The target is an HTH crp-type domain-containing protein from Pseudomonadota.

Target sequence: METFAPTALKELVVTDSARGPECPAPEGGGLVRTLLCKLDGFAPLTEQDRAALVGLTGYARPIERHTVLAEQECVVDHALIVLAGFAGRSKRRASGRRQILAYLLPGDLCDRGALHGYPLDHAIETLSPCRIAKVPRAAYLDLLGRHPRIALAVQRARLAEEATAREWVANIGMRSGLERTAHLLCELLERLGSIGAVSDGQFDLPLTQMDPAETLGLSSVHVNRVLQALRRDGLISLRGHRLRILAPRRLSQLAEFEAGYL

Starting binder sequence: MTLEEKFERILEAAREFAKDPTDDVEDKFYELIEEFTGGDIDLDTNFEVDEILQEIKENGDPDEEDVQEAARKIFELLFP

None of these binders has been made or tested; all structures and binding effects are predictions.

## Design 1: positions 26 and 47

If the binder had glutamine in place of Glu26 and tryptophan in place of Phe47, its predicted binding would be compromised. Neutral Gln26, on helix 2, loses the salt bridge to target Arg232. On helix 3, the larger Trp47 gains hydrogen bonds but gives up packing against target Leu227 and Gln228.

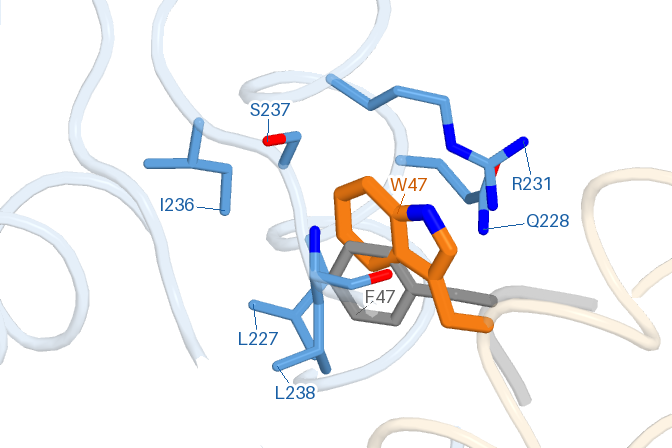
Tryptophan in place of Phe47 near target Leu227, Arg231 and Leu238, with the old side chain gray, the new one orange and target residues blue. These views use one predicted model apiece and draw its polar contacts as dashes; only those that persist from model to model count as bonds in the text.

## Design 2: positions 27 and 43

With glycine in place of Asp27 and methionine in place of Leu43, the modelled complex is less tight than that of the parent sequence. Met43, on helix 3, keeps most of leucine's hydrophobic contacts. Gly27 has no side chain to pack on target Val221 or pair with Arg225, and may also loosen helix 2.

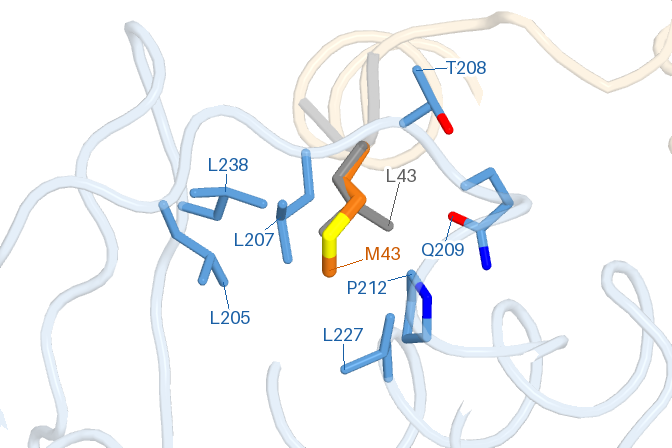
Methionine in place of Leu43 among target Leu205, Leu207 and Leu238.

## Design 3: positions 30, 42 and 43

All told, the design with phenylalanine in place of Tyr30, glycine in place of Asp42 and alanine in place of Leu43 is predicted to bind far more weakly. No reliable arrangement of the complex emerges. Plausibly, glycine forfeits the loop's salt bridge to target Arg65, and alanine is too small for the hydrophobic patch leucine covers.

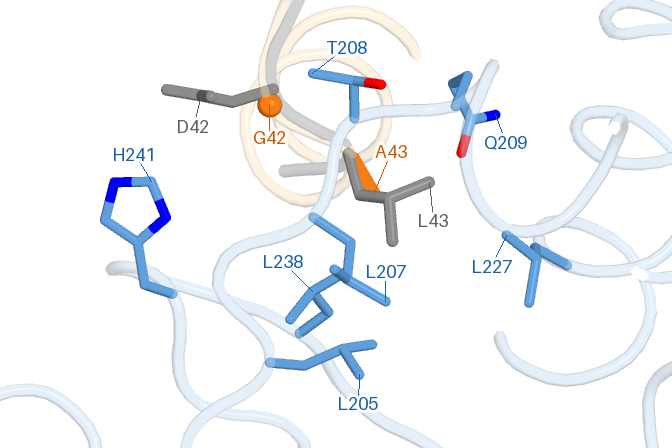
Alanine in place of Leu43 and glycine in place of Asp42, with target Leu205, Leu207 and His241.

## Design 4: positions 41 and 50

With threonine in place of Ile41 and glutamate in place of Asp50, the target is predicted to be engaged worse than by the parent sequence. Thr41 keeps the loop's backbone hydrogen bond to target Gln209, and Glu50, on helix 3, still pairs with target Arg231 and Arg232. The longer acid may nudge its helix, since binder Leu43 and Phe47 lose touch with target Leu207 and Ile236, respectively.

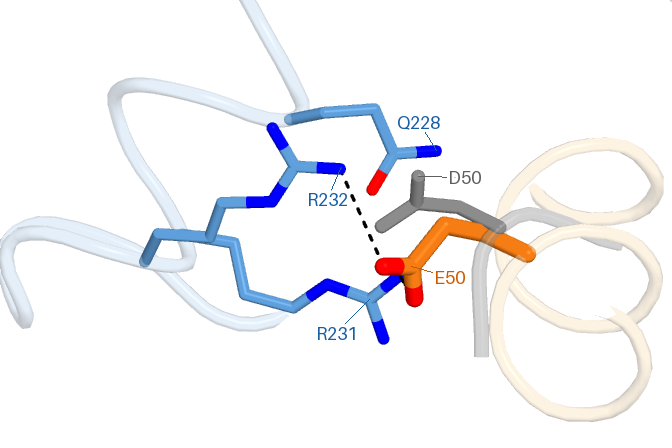
Glutamate in place of Asp50 beside target Gln228, Arg231 and Arg232.

## Design 5: positions 39 and 41

For methionine in place of Gly39 and threonine in place of Ile41, the computed outcome is about flat, and the parent sequence stays. Met39 trades a backbone hydrogen bond with target Met210 for packing against it. Thr41 again keeps its backbone bond, which hints that Glu50 is the costlier replacement in design 4.

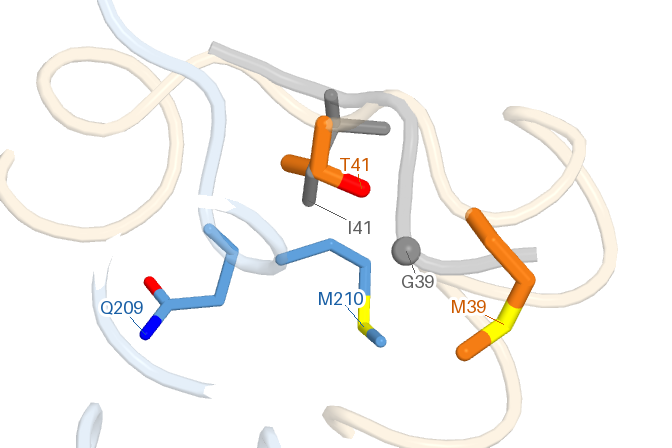
Threonine in place of Ile41 and methionine in place of Gly39, by target Gln209 and Met210.

## Design 6: positions 47 and 51

Consider leucine in place of Phe47 and leucine in place of Glu51. Predicted affinity falls sharply. Leu47 no longer reaches target Arg231 or Ile236, suggesting that it underfills the site. Leu51 packs against target Arg231 but removes a negative charge near it.

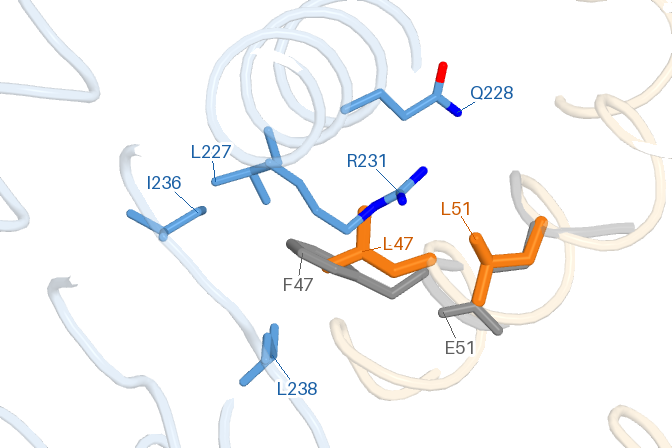
Leucine in place of both Phe47 and Glu51, near target Arg231, Ile236 and Leu238.

## Design 7: positions 26, 30 and 38

If the binder had aspartate in place of Glu26, valine in place of Tyr30 and aspartate in place of Gly38, its predicted binding would suffer. Asp26 keeps the charge but loses the salt bridge to target Arg232, probably for lack of reach. Val30, on helix 2, still packs on target Val221 and Asn224, while loop position 38 only grazes target Met210 either way.

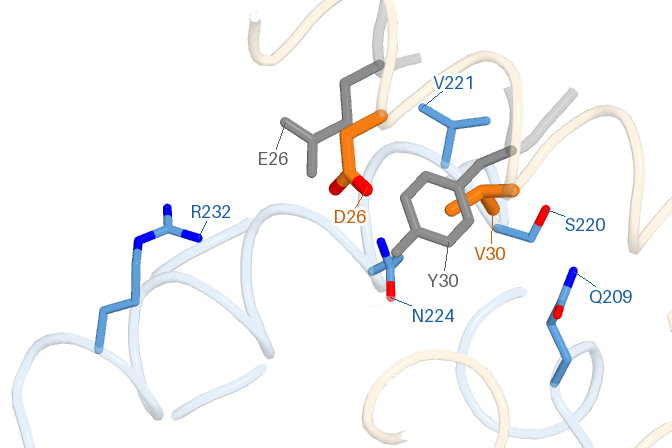
Valine in place of Tyr30 and aspartate in place of Glu26, with target Val221, Asn224 and Arg232.

## Design 8: positions 23, 30 and 43

With glutamate in place of Asp23, arginine in place of Tyr30 and phenylalanine in place of Leu43, the modelled complex is much less tight. Glu23 gains a salt bridge to target Arg225, but Arg30 drops the contact with target Asn224, and Phe43 loses the packing and backbone bond with target Leu207. The bulky ring may displace the adjoining loop, where binder Gly39 and Asp42 also lose bonds.

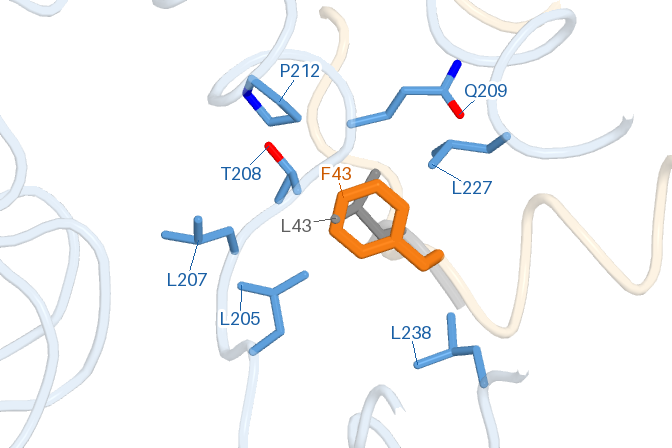
Phenylalanine in place of Leu43 among target Leu205, Leu207 and Leu227.

## Design 9: positions 31 and 47

Overall, the design with valine in place of Glu31 and tryptophan in place of Phe47 is expected to bind more weakly. Position 31 only brushes target Val221, before and after. Trp47 again leaves target Leu227 and Gln228, so phenylalanine seems the better fit.

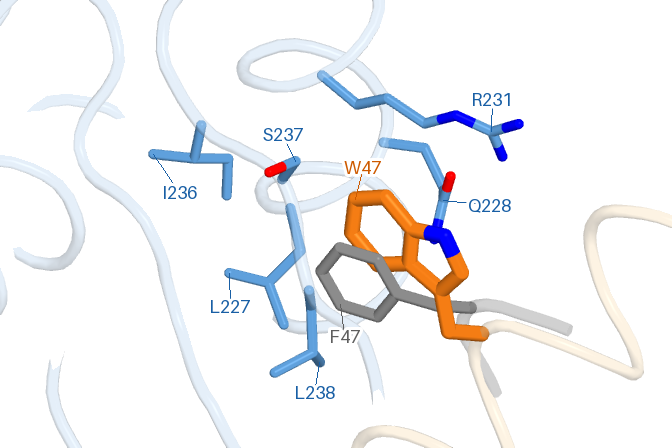
Tryptophan in place of Phe47, with target Leu227, Gln228 and Ile236.

## Design 10: positions 23 and 46

With glutamate in place of Asp23 and methionine in place of Asn46, the target is predicted to be engaged better, and this becomes the parent sequence. On helix 2, Asp23 has no lasting contact, whereas the longer Glu23 forms a salt bridge with target Arg225. On helix 3, Met46 swaps a hydrogen bond to target Gln209 for packing and leaves Asn224. Either replacement could supply the gain.

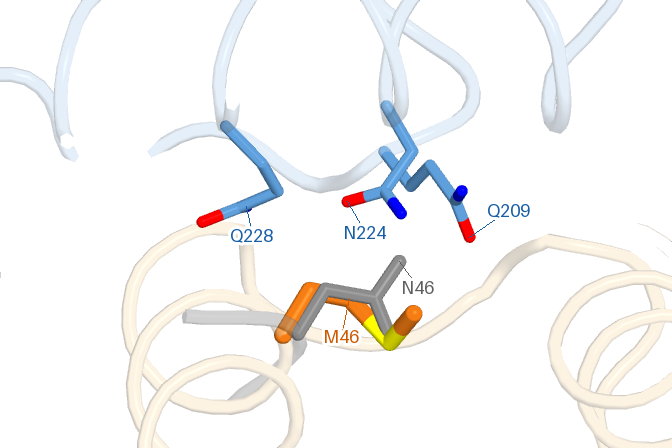
Methionine in place of Asn46 near target Gln209, Asn224 and Gln228.

## Design 11: positions 41, 50 and 57

For alanine in place of Ile41, asparagine in place of Asp50 and arginine in place of Lys57, the computed outcome is negative for binding. Neutral Asn50 hydrogen-bonds to target Gln228 and Arg231 but cannot form aspartate's salt bridges, and binder Glu26 also lets go of target Arg232. Ala41 keeps its backbone bond but sheds packing on target Gln209; position 57 makes no lasting contact.

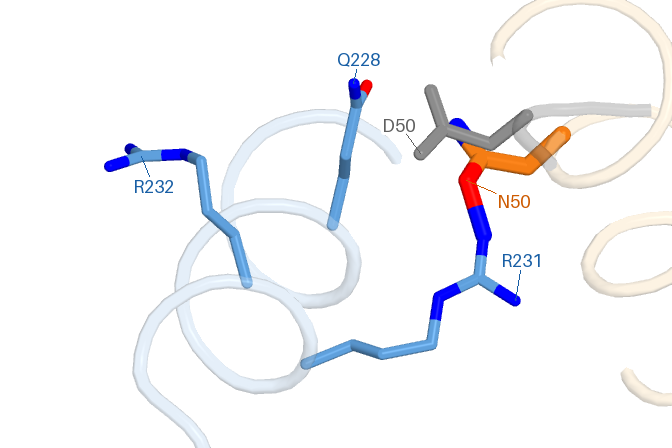
Asparagine in place of Asp50 beside target Gln228, Arg231 and Arg232.

## Design 12: positions 50 and 73

Take asparagine in place of Asp50 and leucine in place of Lys73. Predicted affinity is lower than for the parent sequence. Position 73, on helix 4, stays clear of the target, while the salt bridges from binder positions 50 and 26 vanish again. The target's arginines appear to need a charged partner here.

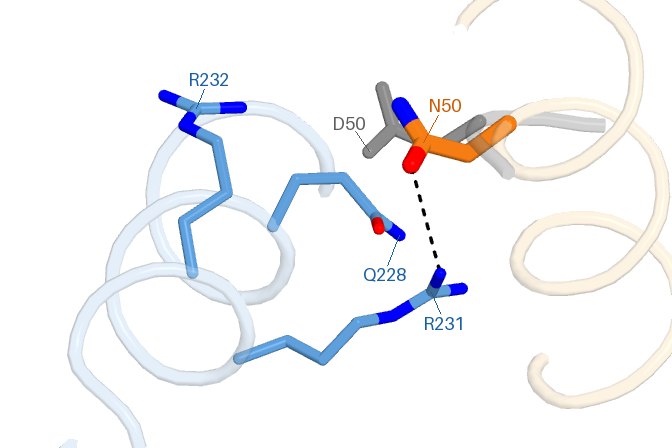
Asparagine in place of Asp50, with target Arg231 and Arg232.

## Design 13: positions 30, 34 and 40

If the binder had threonine in place of Tyr30, phenylalanine in place of Glu34 and glutamine in place of Asp40, its predicted binding would improve. All three replacements are carried forward. Glu34, on helix 2, hardly meets the target, but Phe34 packs on target Gln209, Ser220, Val221 and Asn224. Thr30 retains tyrosine's packing partners, and loop position 40 remains peripheral. The added ring is a plausible cause, though it is never tried alone.

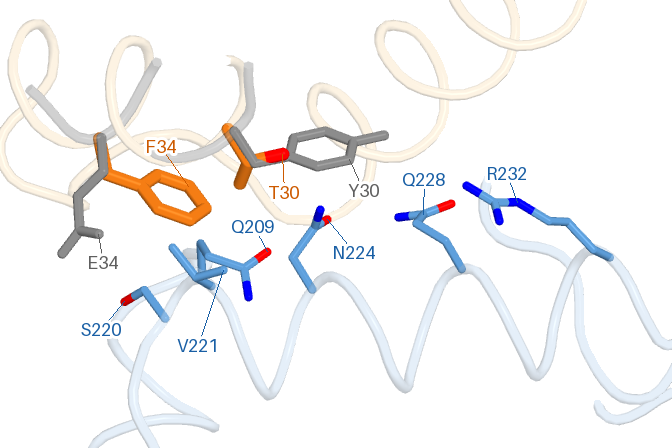
Phenylalanine in place of Glu34 and threonine in place of Tyr30, against target Gln209, Ser220, Val221 and Asn224.

## Design 14: positions 41 and 44

With alanine in place of Ile41 and glutamate in place of Asp44, the modelled complex is tighter, giving a new parent sequence. Ala41 preserves the backbone bond to target Gln209. Glu44, on helix 3, keeps its hydrogen bonds to the backbone of target Gly240 and His241, while its packing shifts from His241 to Gly240. These small changes explain little, but a slight repositioning may help: binder Asp24 now pairs with target Arg225, and binder Thr30 hydrogen-bonds to target Gln209 and Asn224.

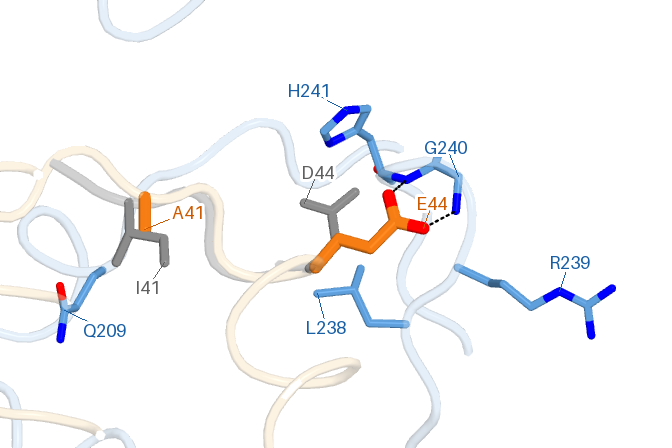
Glutamate in place of Asp44 and alanine in place of Ile41, with target Gln209, Gly240 and His241.

## Design 15: positions 7 and 66

All told, the design with tyrosine in place of Phe7 and glutamate in place of Asp66 is predicted to bind about the same, and neither replacement is kept. Both are conservative, and these positions, on binder helices 1 and 4, have no lasting target contact.

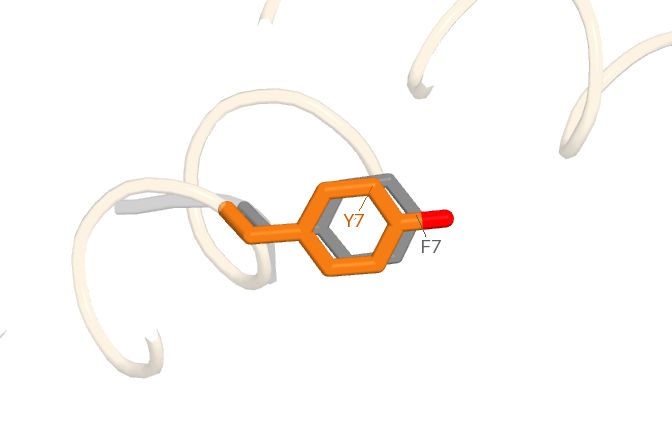
Tyrosine in place of Phe7, with no target residue close enough to draw.

## What the predictions favor

The best binder is design 14, with a confidently modelled interface and far better predicted binding than the start.

Final binder sequence: MTLEEKFERILEAAREFAKDPTEDVEDKFTELIFEFTGGQADLETMFEVDEILQEIKENGDPDEEDVQEAARKIFELLFP

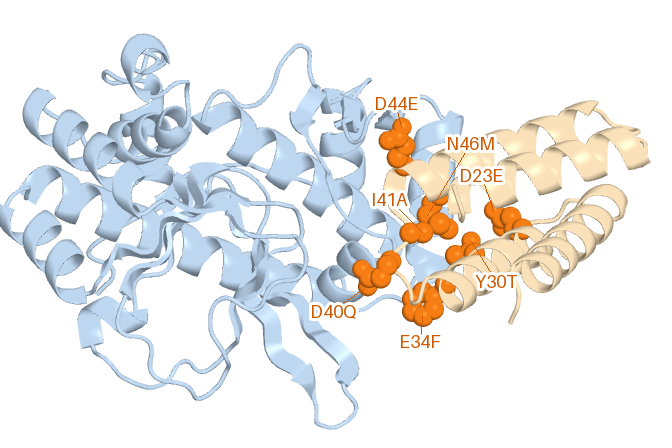
The final complex, with the target pale blue, the binder pale orange and side chains that differ from the start as orange spheres.

With the caveat that replacements always come in groups, the predictions favor closely fitted hydrophobic side chains: binder Leu43 against target Leu205, Leu207 and Pro212, Phe47 against target Leu227, Ile236 and Leu238, and Phe34 by target Gln209 and Ser220. Binder Thr30 offers compact packing and hydrogen bonding beside them, and Met46 rests on target Gln209.

Around these, the predictions favor acids of the right length. Binder Glu23, Asp24 and Asp27 meet target Arg225; binder Glu26 and Asp50 meet target Arg232, with Asp50 also holding Arg231; and binder Asp42 meets target Arg65. Binder Glu44 bonds to the target backbone at Gly240 and His241. Binder position 41 works through its own backbone, so alanine suffices.

Avoid resizing Leu43 or Phe47, shortening Glu26, lengthening Asp50, or neutralizing the acids that face the target's arginines.